# Shaping an antibody Fv against a DUF5611 protein

The surface this binder covers is mostly helical, with charged side chains set among hydrophobic ones, and is bordered by strands and loops. It belongs to a DUF5611 domain-containing protein from a Thermoplasmata archaeon. Every complex here is a computed model, and every binding outcome is a prediction rather than a measurement.

Target sequence: MQRYPVRTSHRSQLTPEILQSKLTAEFGTAQIVDGAATARYGALERIAVHAEGRELEVDVTMNPKVPEDVARETINRYNRFLEAATGYSAKERAKRLRKSAAASD

Starting Fv: VH: EVQLVESGGGLVQPGGSLRLSCAASGFSISDLHLHWVRQAPGKGLEWVASIYAVFGFTYYADSVKGRFTISADTSKNTAYLQMNSLRAEDTAVYYCARMFDDDDTYWGQGTLVTVSS VL: DIQMTQSPSSLSASVGDRVTITCRASQRVSEDEDLAWYQQKPGKAPKLLIYSASKRESGVPSRFSGSRSGTDFTLTISSLQPEDFATYYCQQYYPHSPPTFGQGTKVEIK

This is the structural model for those sequences.
Amino acid sequence: MQRYPVRTSHRSQLTPEILQSKLTAEFGTAQIVDGAATARYGALERIAVHAEGRELEVDVTMNPKVPEDVARETINRYNRFLEAATGYSAKERAKRLRKSAAASD
Amino acid sequence: EVQLVESGGGLVQPGGSLRLSCAASGFSISDLHLHWVRQAPGKGLEWVASIYAVFGFTYYADSVKGRFTISADTSKNTAYLQMNSLRAEDTAVYYCARMFDDDDTYWGQGTLVTVSS
Amino acid sequence: DIQMTQSPSSLSASVGDRVTITCRASQRVSEDEDLAWYQQKPGKAPKLLIYSASKRESGVPSRFSGSRSGTDFTLTISSLQPEDFATYYCQQYYPHSPPTFGQGTKVEIK
């Protein structure tokens, strides 16, 4: 389970319906299950996302034994979804995850 | 400030085992590839292994498949390289590196592994 | 896997010379391909010079330049300086793929 900081401009966009739409844009289909937007694609047997305060909480179940091209495409779409949902690129998220982890100490 | 600090290198006999650590600070290792790259004395750079920790994807050079295992502990922000069945040709400085899609590339100082009788 | 064939393996040049090092990728990858050039001095970790085939890293002198033509990548040192004696590596990094290194080019000052 991972929590991602969300840029101020995107914090109003963390509703289940908007998250479902953003998952659908990258993964083809998505459903709302118990308040979480949920999808599957490629190596992601399950991805479930919801708002936790000003952060996006992401829970994944992976099949690590997929062809390399499926793994790459899964990572590409995952990162595009996270950028769309959080407003931060993968590089920016790596820096902000470190800051968030340090603050919890 | 981004830092990568390798540790765990040393002298080991052929057939032995050693575990290297790469402690990262200044960024999270979970959502990007972290790499081990080695350099034998007087030789070029050779990619060894990579991990994309959040998905548990691991990749290995053919020369180390079945003998080396890369892993990560995201709670400690640390990656590991377990090296088993070591051979003389595994003697090298082992670097931990982050290589991202722009000028955001970082290398550790390296840790020496010597495999000798 | 993409292999990088780097040439020459070594060269000798005088201060002030124009030096050219070439790296060839074994196959063309998607438009997301990235290529870097590193300088390495003895006992040190590699130092990034060029990324994205042609972009200089911060603090790298303007005499270093990179270019691309298809699967051929070139590092040029327009006027070789004494501190440029080093080994140079090309490195391919395609997002979410393992990196691949050229064999290296040792540049020696005459």

Binder residues are marked VH or VL, and numbering runs sequentially along each chain. Each mutant is built from the current lead, the best design so far, and compared with it.

## CDR-L3 and CDR-H1 along the helices

Problem: What happens with P to N at position 95 of VL, in CDR-L3?

Solution: The change is predicted to be beneficial, and this mutant becomes the current lead. The proline has no stable contact, whereas the asparagine grazes target R72 and N76, polar neighbors that may suit an amide. Elsewhere, VH N77 settles against target R98, while VH G26 loses its backbone hydrogen bond to that arginine and VH D102 loses its salt bridge to target K91.

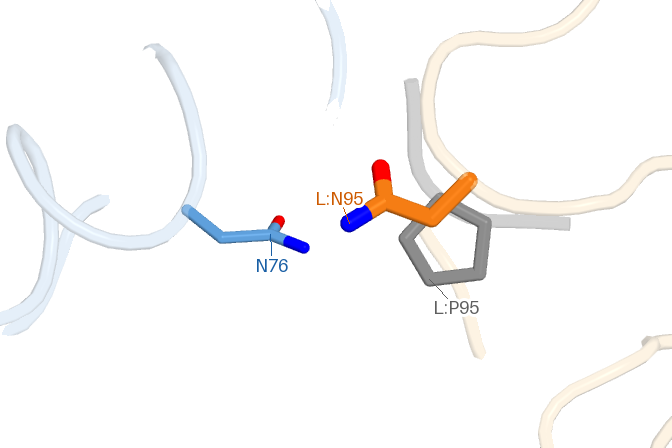
P to N at VL position 95 near target N76, with the old side chain gray, the new one orange and the target blue. In every panel, a dashed line is a polar contact in that particular model; the text goes by what most predictions agree on, which may be fewer bonds.

Problem: What comes of pairing F to M at VH position 27, in CDR-H1, with S to Y at VL position 97, in CDR-L3?

Solution: The pair is predicted to be neutral, so the current lead stays. Methionine rests against target A94 as phenylalanine does, suggesting that either hydrophobic side chain serves. The tyrosine finds no lasting partner where serine brushes target E68 and R72.

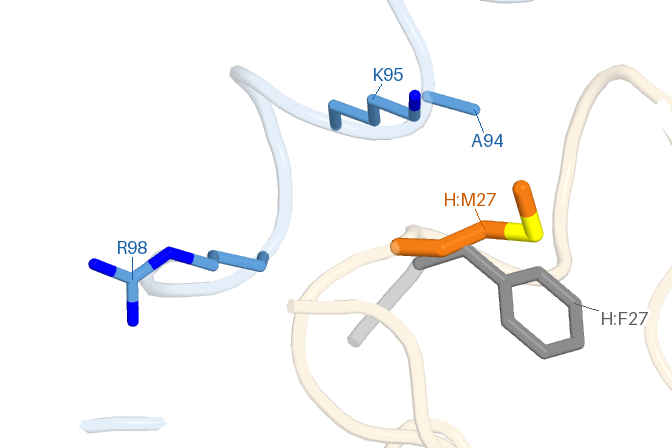
F to M at VH position 27, with target A94, K95 and R98.

Problem: How does H to L at VL position 96, in CDR-L3, fare?

Solution: This mutant is predicted to bind worse and is dropped. Histidine lies against target I75 and hydrogen-bonds to target N76. Leucine contacts target R72 and I75, but its side chain cannot make that bond, a plausible cause of the setback. VH S30 and V54 also lose their hold on target Q2.

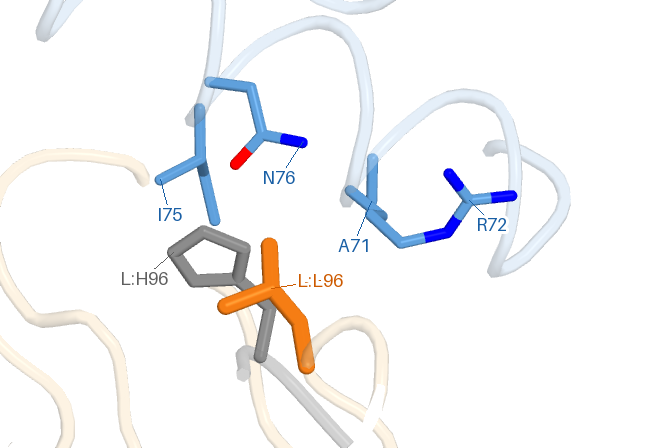
H to L at VL position 96, with target A71, R72, I75 and N76.

Problem: What about S to V at VH position 28, in CDR-H1, plus P to N at VL position 98, in CDR-L3?

Solution: The combination is predicted to be deleterious and is not kept. Valine retains serine's backbone hydrogen bond to target A94 and extends its packing from target L97 to A94 and R98. VL position 98 only skims target E68 either way, while VL H96 slips off target I75. The extra packing does not carry the pair, and neither change can be blamed alone.

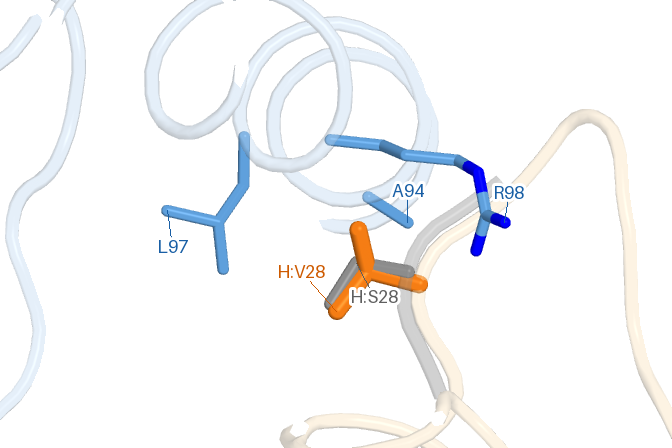
S to V at VH position 28, with target A94, L97 and R98.

Problem: What follows from S to L at VH position 28 together with V to Q at VH position 54, in CDR-H2?

Solution: Binding is predicted to be worse, and the current lead stands. Leucine still meets target L97 but lacks the backbone bond to target A94. Glutamine trades valine's contact with target Q2 for a hydrogen bond to target Y78. VH S30 and N77 also let go of target Q2 and R98, respectively, so the cost has several possible sources.

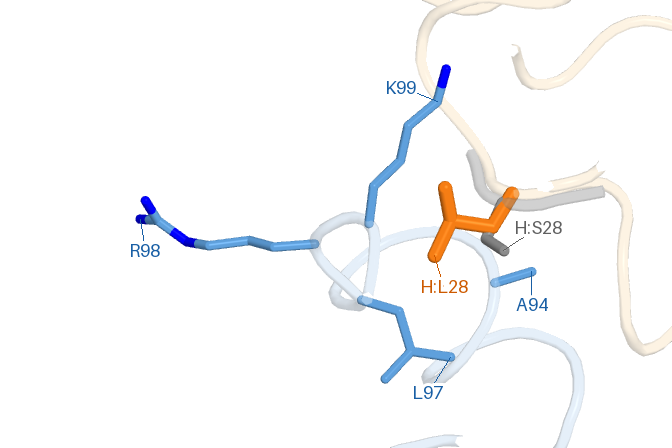
S to L at VH position 28, with target A94, L97, R98 and K99.

## Around target R72 and I75

Problem: What does H to Y at VH position 33, in CDR-H1, do?

Solution: It is predicted to be highly deleterious and is discarded. The histidine makes only glancing contact with target I75. With tyrosine, the binder cannot be placed reliably, so there are no trustworthy new contacts to explain the result.

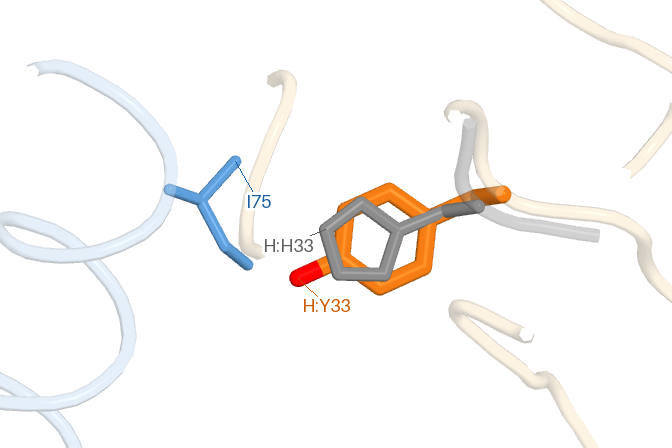
H to Y at VH position 33, with target I75.

Problem: How does the design respond to S to K at VL position 97?

Solution: The change is predicted to be harmless but brings no gain, so serine stays. Serine lightly touches target E68 and R72, whereas lysine presses against R72 and brings like charges together. Repulsion may offset the added packing. VH N77 also loses contact with target R98.

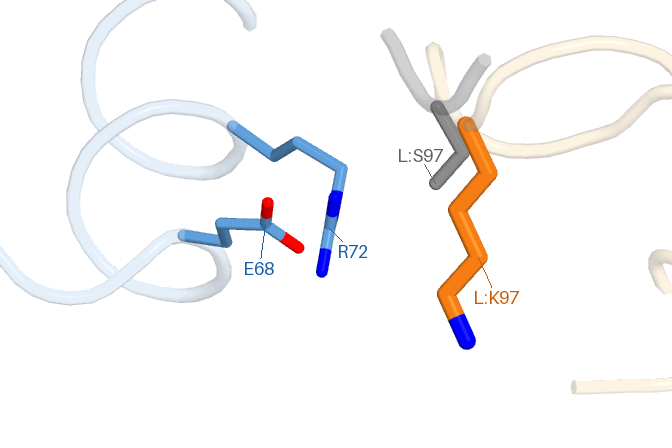
S to K at VL position 97, with target E68 and R72.

Problem: What is the effect of Y to F at VL position 94, in CDR-L3?

Solution: The mutant is predicted to bind worse and is set aside. Tyrosine just reaches target R72, and phenylalanine has no consistent contact. The hydroxyl may suit this polar edge, although such a faint contact explains little.

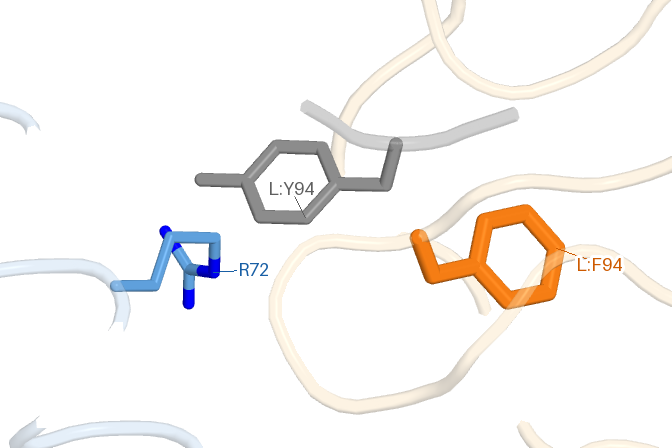
Y to F at VL position 94, with target R72.

Problem: What happens when CDR-H1 takes both S to I at VH position 30 and H to W at VH position 33?

Solution: Together they are predicted to be helpful, and both enter the current lead. Isoleucine replaces serine's hydrogen bond to target Q2 with packing, and the broad tryptophan ring sits against target I75, which histidine only grazes. Salt bridges form from VH D31 to target R93 and from VH D102 to target K91, while VH V54 leaves target Q2. Better hydrophobic coverage may contribute, but the credit belongs to the pair.

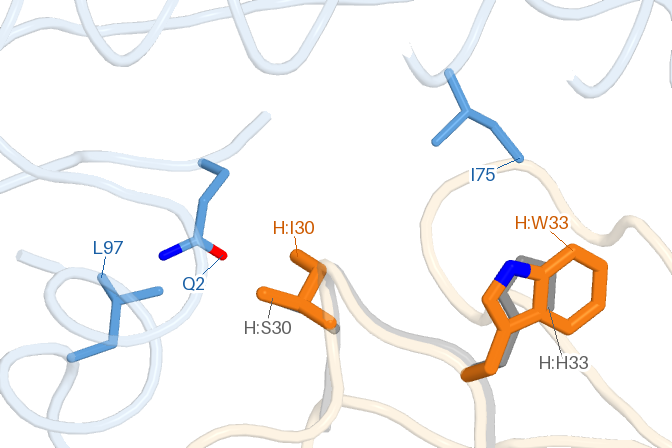
S to I at VH position 30 and H to W at VH position 33, with target Q2, I75 and L97.

## Polar contacts on the helical face

Problem: How does S to L at VH position 28 do on its own?

Solution: It is predicted to be harmful, and serine remains. Leucine keeps the contact with target L97, but the backbone hydrogen bond to target A94 disappears again, along with the packing of VH F27 against A94. The longer side chain may keep the loop's backbone from approaching the helix.

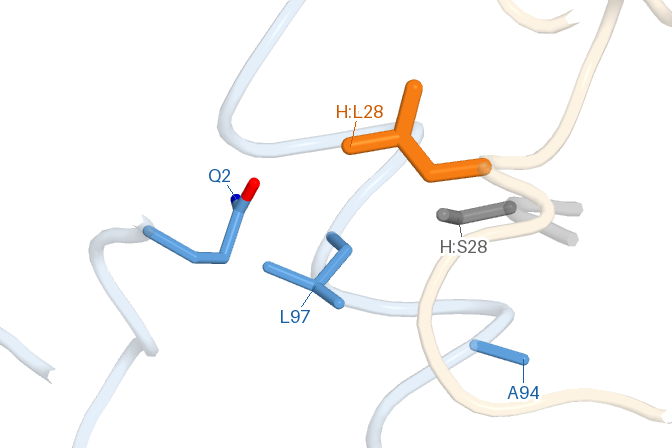
S to L at VH position 28, with target Q2, A94 and L97.

Problem: What results from D to G at VH position 31, in CDR-H1, with D to F at VH position 104, in CDR-H3?

Solution: This mutant is predicted to bind worse, so neither change is kept. Glycine gives up aspartate's hydrogen bond and packing with target Y4 and its salt bridge to target R93, and merely brushes target N79. Phenylalanine lies against target K91 as aspartate does, but offers no complementary charge. The salt bridge to K91 moves from VH D102 to VH D103, and VH F100 loses contact with that lysine. Either change could be responsible.

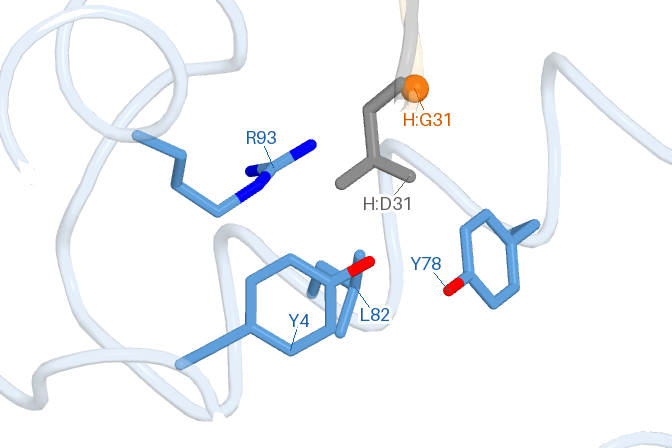
D to G at VH position 31, with target Y4, Y78, L82 and R93.

Problem: What about adding acids, with G to D at VH position 26, in CDR-H1, and N to E at VL position 95?

Solution: The pair is predicted to be deleterious and is left behind. Aspartate skims target K95 and R98, little more than glycine's brush with K95. In the current lead, VL N95 hydrogen-bonds to target N76, whereas glutamate only grazes target R72. Neither acid forms a salt bridge, and VH D31 loses its own with target R93, so nearby opposite charge seems insufficient.

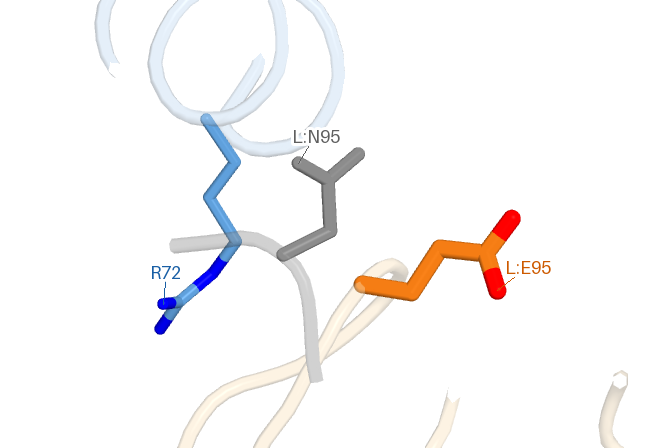
N to E at VL position 95 near target R72, with the old binder overlaid on the new pose.

Problem: How does H to L at VL position 96 behave in the present background?

Solution: It is again predicted to be harmful, and histidine stays. Both side chains nestle against target R72 and I75, but only histidine hydrogen-bonds to target N76. This cleaner comparison supports the inference that the polar contact matters in this pose.

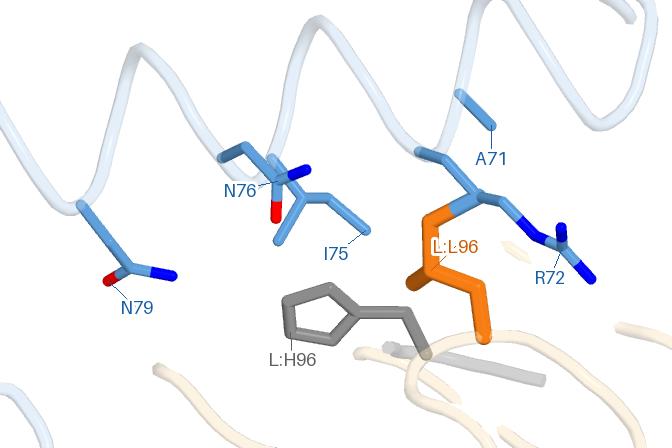
H to L at VL position 96, with target A71, R72, I75, N76 and N79.

## The VH loops beside the target's strands

Problem: What does V to Q at VH position 54 do alone?

Solution: The mutant is predicted to bind better and becomes the current lead. Valine scarcely reaches target M62 and Y78, while glutamine hydrogen-bonds to target Q2 and Y4, suggesting that a longer, polar side chain suits this strand. The pose shifts: VH W33 meets target R72, VH F55 meets target V60, and VH Y59 bonds to the backbone of target V66. In exchange, VH I30 leaves target Q2, and VH D31 loses its grip on target Y4. The leucine at VH position 28 may have masked this benefit earlier, although the background also differs.

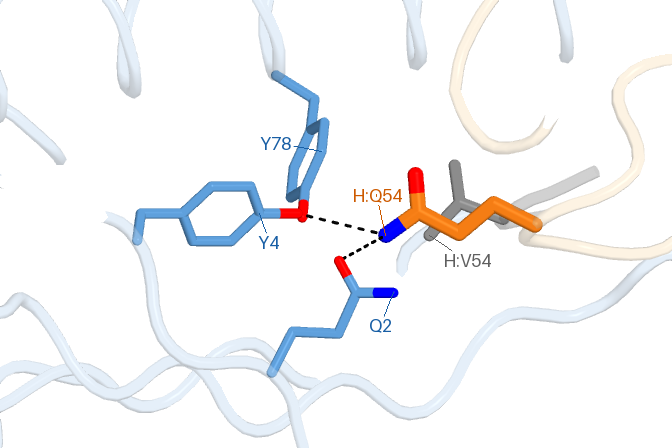
V to Q at VH position 54, with target Q2, Y4 and Y78.

Problem: What comes of F to G at VH position 57, in CDR-H2, plus F to L at VH position 100, in CDR-H3?

Solution: The mutant is predicted to bind far worse and is rejected. VH F57 fills a largely hydrophobic patch formed by target A43, M62, P64, A71 and I75, whereas glycine hardly touches even P64. Leucine keeps phenylalanine's contact with target K91 and adds A90. VH Q54 also loses its bond to target Y4, and VH F55 leaves target V60. The emptied patch is the likeliest cause, though the changes are not tested separately.

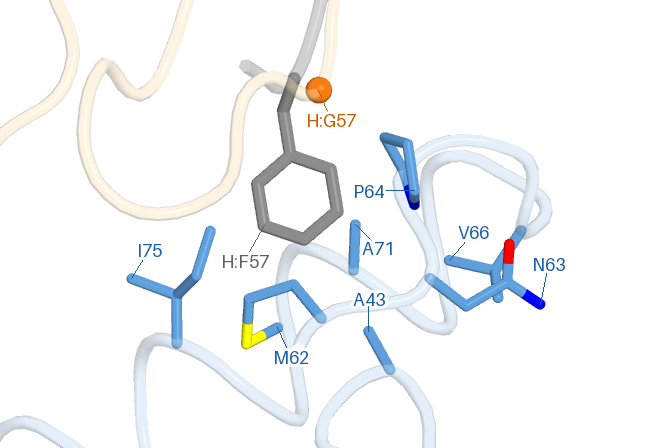
F to G at VH position 57, with target residues including A43, M62, P64, A71 and I75.

Problem: How does D to G at VH position 31 fare alongside D to S at VL position 34, in CDR-L1?

Solution: The pair is predicted to be beneficial, and both changes join the current lead. In the shifted pose, VH D31 only brushes target Y4 and R93, so there may be less to lose than before. Glycine lightly touches target N79 and A90, and VL position 34 has no persistent contact in either form. VH L32 gains packing against target A94 and VH D104 forms a salt bridge with target K91, while VL H96 leaves target E73. The benefit looks indirect and cannot be assigned to one change.

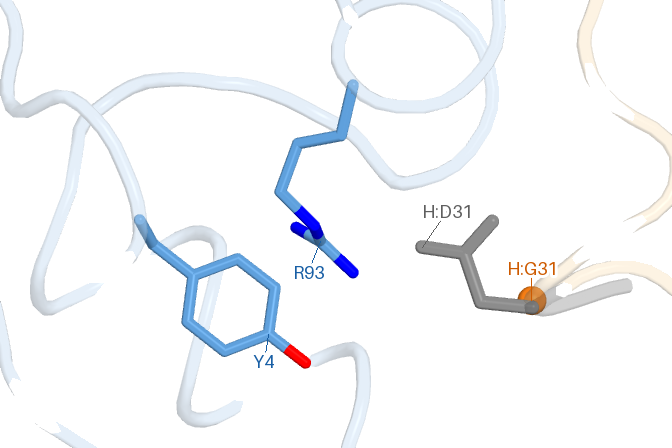
D to G at VH position 31, with target Y4 and R93.

## The whole interface

That mutant is the best design overall and is predicted to bind far better than the start. In VH it carries S to I at position 30, D to G at position 31, H to W at position 33 and V to Q at position 54. In VL it carries D to S at position 34 and P to N at position 95.

Final Fv: VH: EVQLVESGGGLVQPGGSLRLSCAASGFSIIGLWLHWVRQAPGKGLEWVASIYAQFGFTYYADSVKGRFTISADTSKNTAYLQMNSLRAEDTAVYYCARMFDDDDTYWGQGTLVTVSS VL: DIQMTQSPSSLSASVGDRVTITCRASQRVSEDESLAWYQQKPGKAPKLLIYSASKRESGVPSRFSGSRSGTDFTLTISSLQPEDFATYYCQQYYNHSPPTFGQGTKVEIK

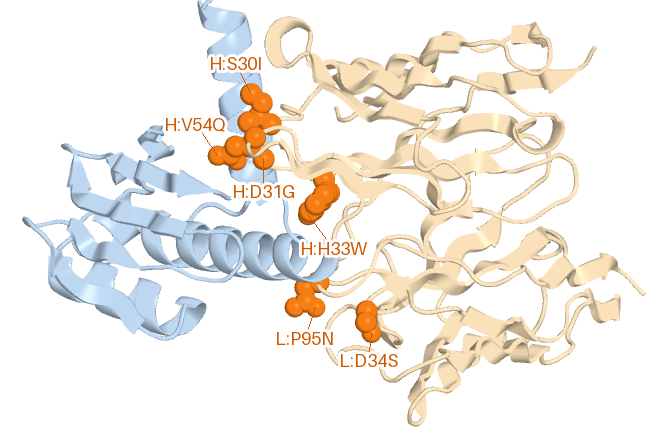
The final complex, with the target pale blue, the binder pale orange and side chains that differ from the start as orange spheres.

What does this target want from a binder? The predictions favor an aromatic core in CDR-H2. In the confidently modelled final interface, VH F55 and F57 cover the hydrophobic surface around target M62 and I75, flanked by VH Y52 and Y59, which both pack and hydrogen-bond. Beside them, glutamine is favored over valine at VH position 54, within reach of target Y4. Tryptophan at VH position 33 is favored when paired with isoleucine at position 30.

Along the helices, the predictions favor a small serine at VH position 28, whose backbone bonds to target A94, with hydrophobic VH L32 nearby. Target K91 is met by packing from VH F100 and by acidic VH D102 and D104. Polar asparagine and histidine are preferred at VL positions 95 and 96, although their partners vary with the pose and end up as target R72, E73 and D69.

The predictions argue against leucine at VH position 28 or VL position 96, phenylalanine at VL position 94 and especially tyrosine at VH position 33. Paired changes also caution against removing the ring of VH F57 and against adding acids that come near the target's basic residues without forming salt bridges.